Q: The target is an AsnC/Lrp ligand binding domain-containing transcription regulator from Halogranum: MVHAYVMVAAESGESPAVLSTISEFENVTESHIVAGEWDLIVEVDADRIYEVLKLVSSNVGTVEGVEATRTYIALE

The starting nanobody, numbered sequentially, is: QVQLQESGGGLVQAGGSLRLSCAASGITLSGNNLAWYRQTPGKQRERIAIIYTLGRIKYVDSVKGRFTISRDDAKNTMYLQMNSLIPEDTAVYYCNLRRFGPLETEDFWGRGTQVTVSS

Here is the predicted structure of the unmutated complex.
């Protein structure tokens, strides 16, 4: 079981649409618009680490309005 | 090594046209966001055109209808066709490739090419 946090930066004005899209992805357990340097935080649970990596590169990265991501894999 | 190399800039009279090219090596264009930015001294770099990973294209209002972004995957090159140029289009133009890596997003930038539009 892998737990991860994906920080997402969105284009100006796009955070609500990005949130709506990302919240529907398989393995996404929570997603929120946040204040600060990032625009969204996405919580992910998966059986294997490659599922997290694939979610980021193939799903989150294809969402129109996503500018950048950074992934943190929880070790504990 | 990933490299992006712009060409096609120069001096052109108002109303004229230019075609910018951005050749990529060390990475393929497909699967990435592709964009053109421009910058005038003292201002932040502005994205003016983008092709998203799935092929959708967007322009800022100031260039819409005059500029066309495109790509040729066989040549690993993207283009910006600039028509009906005005002095306000004078800037350094940068190509950008954004790769959404699994741990973090990477931006690759060209060195820039100067476009100068005279009246």
């Amino acid at each position: 079981m892998v737990h991860a946090y994906v920080m997402v930066a969105a284009e100006s004005g796009e955070s609500p649409a990005v949130l709506s899209t990302i919240s529907e992805f398989e393995n996404v357990t929570e997603s929120h618009i946040v204040a600060g340097e990032w625009d969204l935080i996405v919580e992910v649970d998966a059986d294997r680490i490659y599922e997290v990596l694939k979610l980021v590169s193939s799903n989150v990265g294809t969402v129109e309005g996503v500018e950048a991501t950074r992934t943190y894999i929880a070790l504990e | 090594q990933v490299q992006l190399q712009e060409s096609g800039g120069g001096l052109v009279q108002a109303g004229g046209s230019l075609r910018l090219s951005c050749a990529a090596s060390g990475i393929t264009l497909s699967g990435n966001n592709l964009a053109w930015y421009r910058q005038t001294p003292g201002k932040q770099r502005e994205r003016i055109a983008i092709i998203y990973t799935l092929g959708r294209i967007k322009y800022v209002d100031s260039v819409k209808g005059r500029f066309t972004i495109s790509r040729d995957d066989a040549k690993n090159t993207m283009y910006l066709q600039m028509n009906s140029l005005i002095p306000e289009d004078t800037a350094v133009y940068y190509c950008n490739l954004r790769r959404f890596g699994p741990l973090e997003t990477e931006d690759f930038w060209g060195r820039g090419t100067q476009v100068t539009v005279s009246s």

A: All structures and outcomes here are computed predictions rather than measurements.

Q: Does T53V reduce predicted binding to the target?

A: No, predicted binding holds. In the binder's CDR2, T53 only grazes target G61 and T62. Valine swaps its hydroxyl for a methyl and rests against T62, with no evident benefit. The starting design remains the parent.

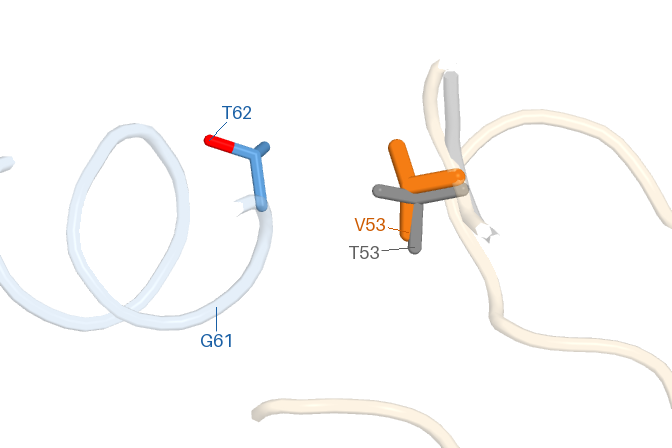
T53V beside target G61 and T62, with the old side chain gray, the new one orange and target residues blue. The close-ups each come from a single predicted structure, whose polar contacts are dashed; some don't hold up in repeat predictions, and the text doesn't count them.

Q: Quick check on F100R: predicted gain, loss, or wash?

A: A large loss. F100, in CDR3, lies against target G61, V66 and E67, whereas the arginine design has no reliable docked position. A flexible, charged side chain probably replaces that flat, nonpolar ring poorly, even with a glutamate nearby. F100 stays.

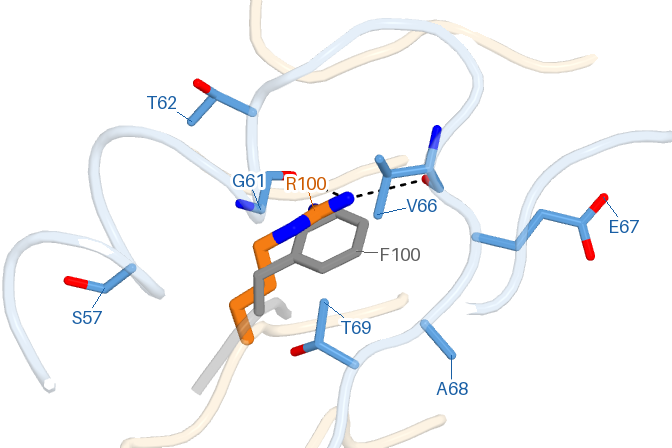
F100R with target G61, V66, E67 and their neighbors.

Q: Would R56H be expected to bind more weakly than the parent, or more strongly?

A: More strongly, most likely. R56 in CDR2 leans on target E64 and forms a salt bridge with it. Histidine keeps the close contact and makes a hydrogen bond instead, while binder R98 loses its packing against target E67. The compact ring may suit E64 better, though the contacts alone don't explain the gain. This design becomes the parent.

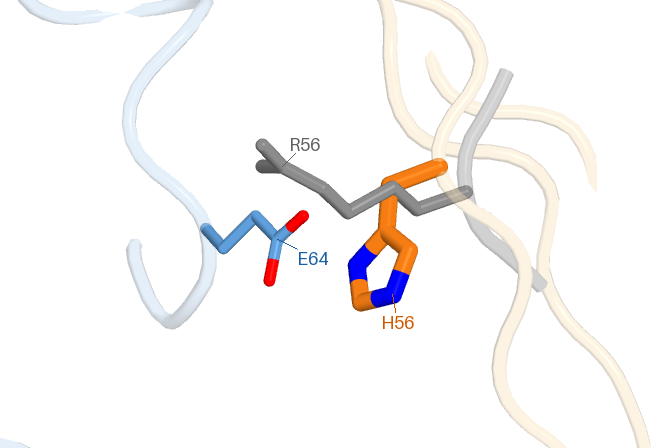
R56H next to target E64.

Q: In which direction does T105R push predicted binding?

A: Sharply downward. T105 in CDR3 sits against target A68 and hydrogen-bonds to T69, including a backbone-to-backbone bond. With arginine, the complex becomes uncertain. A short, branched threonine plausibly suits this close approach to a target strand, so it is retained.

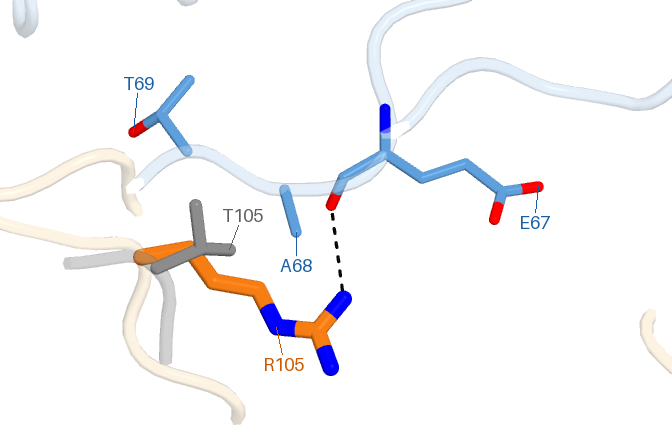
T105R alongside target E67, A68 and T69.

Q: Should Y52H/F100W bind worse than the parent?

A: Yes, it is predicted to be far worse. Y52 in CDR2 hydrogen-bonds to target E11 and lies against E64, while F100 covers the patch around V66. Histidine shortens one side chain and tryptophan enlarges the other, and no dependable arrangement emerges. This design cannot separate their effects, and both edits are dropped.

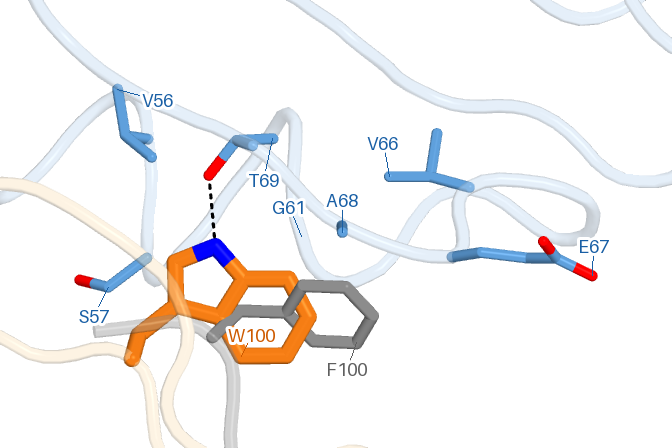
F100W, one edit of the pair, near target G61, V66 and E67.

Q: Is L103I predicted to bind more strongly?

A: No, it appears comparable. Either residue at this CDR3 position pairs its backbone with that of target T71, which probably explains the tolerance. Binder Y52 also gains packing against target E11, but the parent is unchanged.

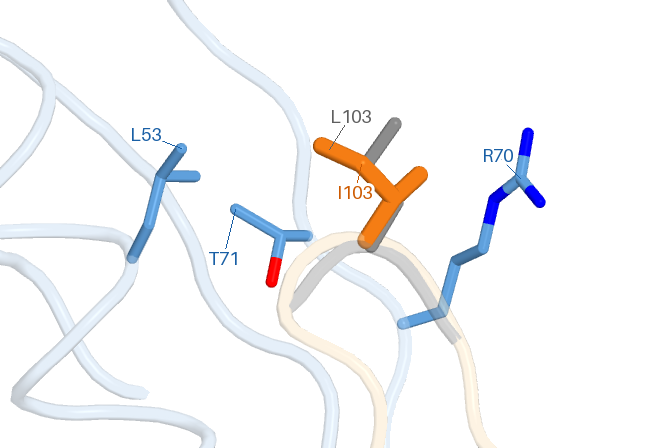
L103I with target L53, R70 and T71.

Q: Does F100V reduce predicted binding?

A: Yes, it reduces it. Valine touches target G61, E67, A68 and T69 but loses V66. CDR3 seems to shift around the smaller side chain: binder G101 and P102 gain backbone bonds to target T69 and T71, and P102 reaches target V56. Meanwhile, binder L103 and T105 lose their backbone pairing, and E104 loses its salt bridge to target R70. The parent keeps F100.

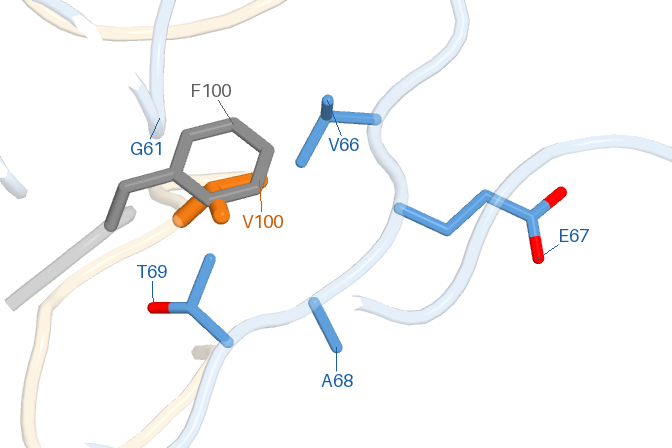
F100V among target G61, V66, E67, A68 and T69.

Q: Is Y52M a predicted gain, loss, or wash?

A: A large loss, with no trustworthy placement on the target. Methionine has neither a hydroxyl to offer target E11 nor a ring to lay against E64. Tyrosine's combination of reach, ring and hydrogen bonding probably matters, and it stays.

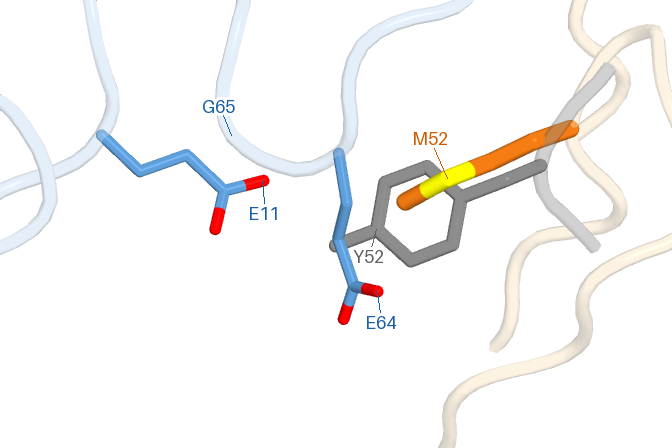
Y52M near target E11, E64 and G65.

Q: Would R98G be expected to bind more weakly or more strongly?

A: More weakly, most likely. R98 in CDR3 hydrogen-bonds to the backbone of target E67, while glycine makes no lasting contact and may loosen the loop. Binder P102 also loses its bond to target T71. Extra packing by binder Y52 and F100 apparently cannot compensate, so the edit is set aside.

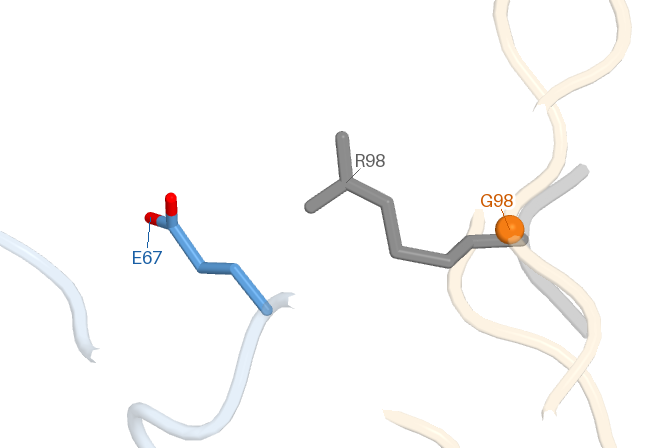
R98G opposite target E67.

Q: Which way does P102M move predicted binding?

A: Upward. Proline at this CDR3 position touches L53 on a target helix. Methionine extends that contact to I49 and V52 while preserving the backbone hydrogen bond to T71. Its longer, flexible side chain probably covers this hydrophobic patch more fully. This is the new parent.

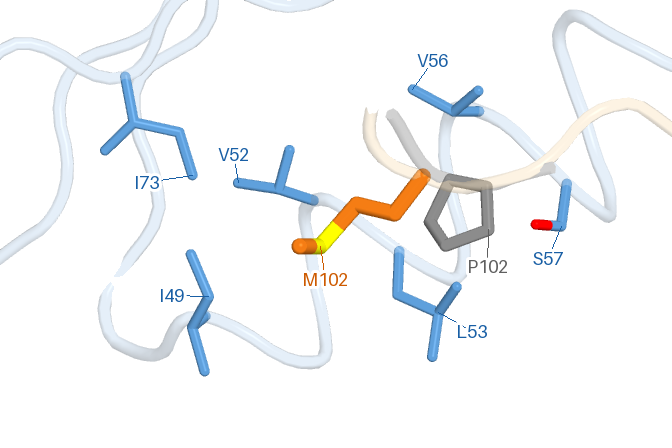
P102M facing target I49, V52, L53 and nearby residues.

Q: Should E104P bind worse than the parent?

A: Yes, far worse in the prediction, which finds no convincing bound structure. E104 forms a salt bridge with target R70 and lies between binder residues that pair with the target's strand. Proline removes the charge and constrains the backbone, and either could be responsible. E104 is kept.

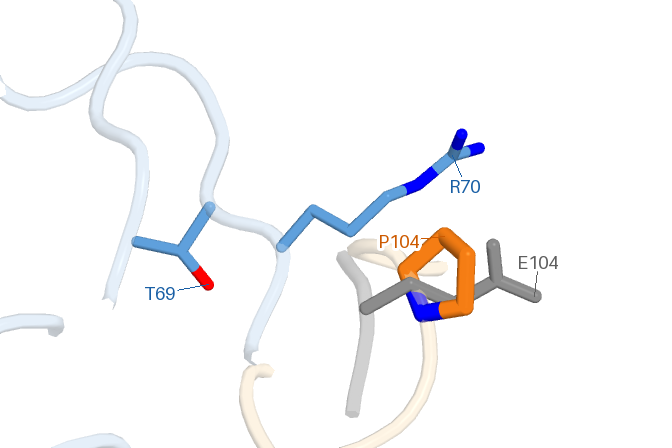
E104P beside target T69 and R70.

Q: Is K58R predicted to strengthen binding?

A: No, it appears comparable. In this parent, K58 in CDR2 only brushes target E11 and E14. Arginine forms salt bridges with both and with E64, yet these bring no clear gain, perhaps because exposed charges already interact well with water. The parent stands.

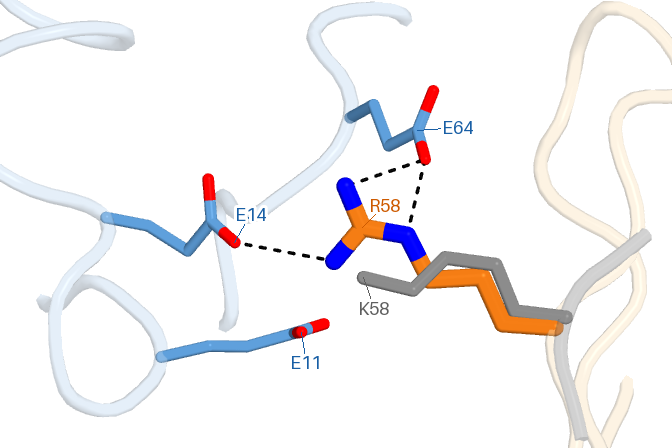
K58R among target E11, E14 and E64.

Q: Does F100T/L103I lower predicted binding?

A: Yes, greatly. In the parent, F100 spans target G61, V66, E67 and A68, and L103 pairs with the T71 backbone. The edited design has no credible docking. Small, polar threonine is the likelier cause, since L103I was tolerated alone, albeit in an earlier parent. Neither edit is adopted.

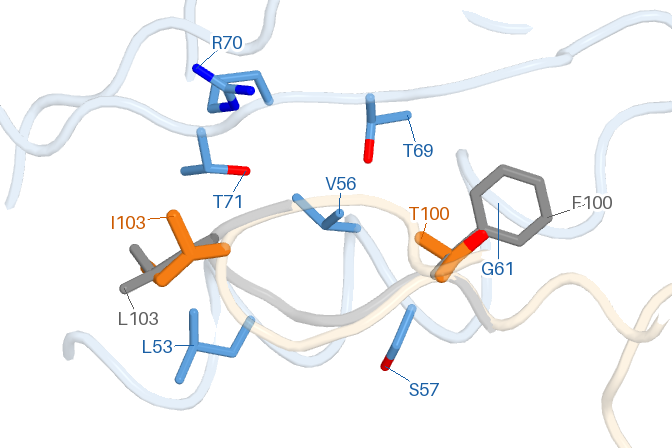
F100T/L103I with target residues including G61, T69 and T71.

Q: And K58R/R98K: predicted gain, loss, or wash?

A: A gain. R58 again replaces a glancing contact with salt bridges to target E11, E14 and E64. K98 preserves arginine's packing and hydrogen bond at target E67, and binder F100 now reaches target T69. K58R alone made no clear difference to this parent, which points to R98K or the combination, though the contacts don't show why. Both enter the parent.

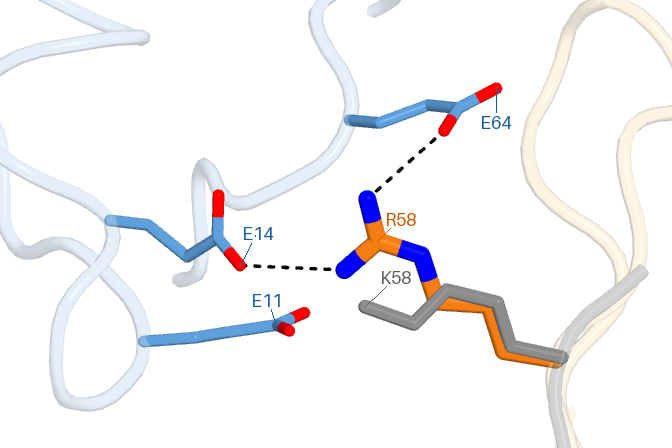
K58R, one edit of the pair, with target E11, E14 and E64.

Q: Would N33M/D107E be expected to bind more weakly or more strongly?

A: More strongly, most likely. N33 in CDR1 skims target G61 and V66, whereas the longer methionine settles against E67. Neither residue at 107, in CDR3, holds a target contact. Elsewhere, binder K98 stops packing against E67, Y52 gains packing with E11, and T53 trades contact with T62 for a hydrogen bond to the G61 backbone. Neither edit is isolated, so they share the credit, and both are carried forward.

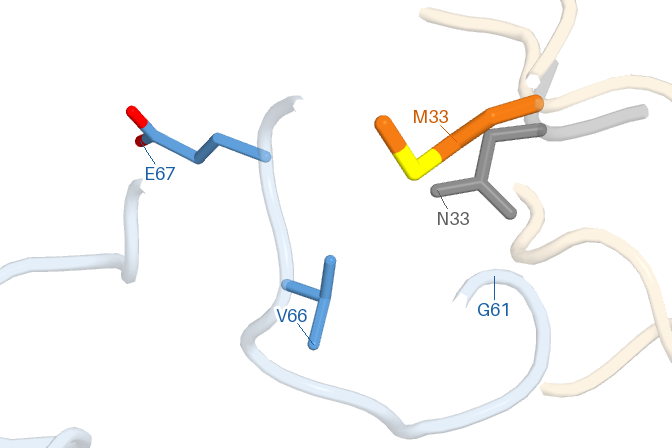
N33M, one edit of the pair, near target G61, V66 and E67.

Q: In which direction does F100W alone push predicted binding?

A: Steeply downward. Phenylalanine touches target G61 and the stretch from V66 to T69, while tryptophan touches only S57 and G61. Binder M102 loses target I49, V52 and its bond to T71, despite added packing by binder R47, L103 and E104. The larger ring probably fits poorly and displaces the loop. The edit is discarded.

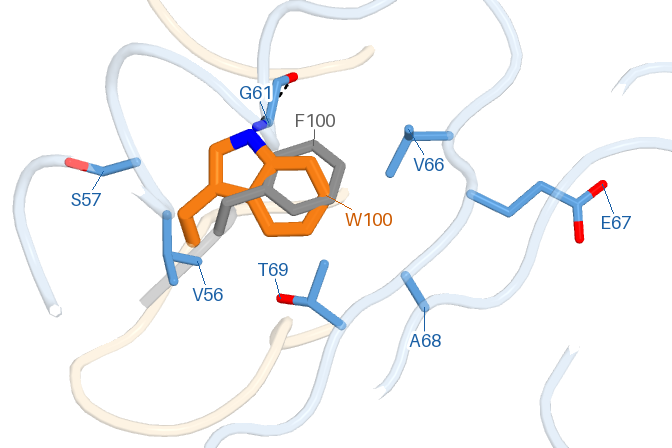
F100W with target S57, G61 and the stretch from V66 to T69.

Q: Which design comes out best overall?

A: The one carrying N33M/R56H/K58R/R98K/P102M/D107E. It has a confidently modelled interface and is predicted to bind far better than the start. Its sequence is: QVQLQESGGGLVQAGGSLRLSCAASGITLSGNMLAWYRQTPGKQRERIAIIYTLGHIRYVDSVKGRFTISRDDAKNTMYLQMNSLIPEDTAVYYCNLKRFGMLETEEFWGRGTQVTVSS

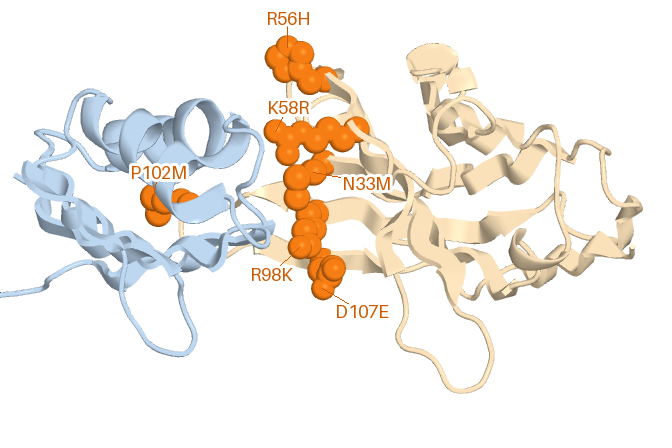
The final complex, with the target pale blue, the binder pale orange and side chains that differ from the start as orange spheres.

Q: What does this target want from a binder?

A: The predictions favor a CDR3 that pairs with the target's strand at T69 and T71 and covers the nonpolar surface beside it. That means phenylalanine at binder position 100, a long hydrophobic side chain such as methionine at 102, glutamate at 104 facing target R70, and threonine at 105. Position 103 accepts leucine or isoleucine, while 98 favors a side chain able to hydrogen-bond to the target's E67 backbone.

For the target's acidic E11, E14 and E64, the favored binder residues are Y52, H56 and the positively charged framework R47. R58 is favored together with K98, and M33 together with E107.

The predictions argue against making 100 smaller, larger or charged, and against methionine at 52, glycine at 98, proline at 104 or arginine at 105. Extra salt bridges alone do not ensure stronger predicted binding.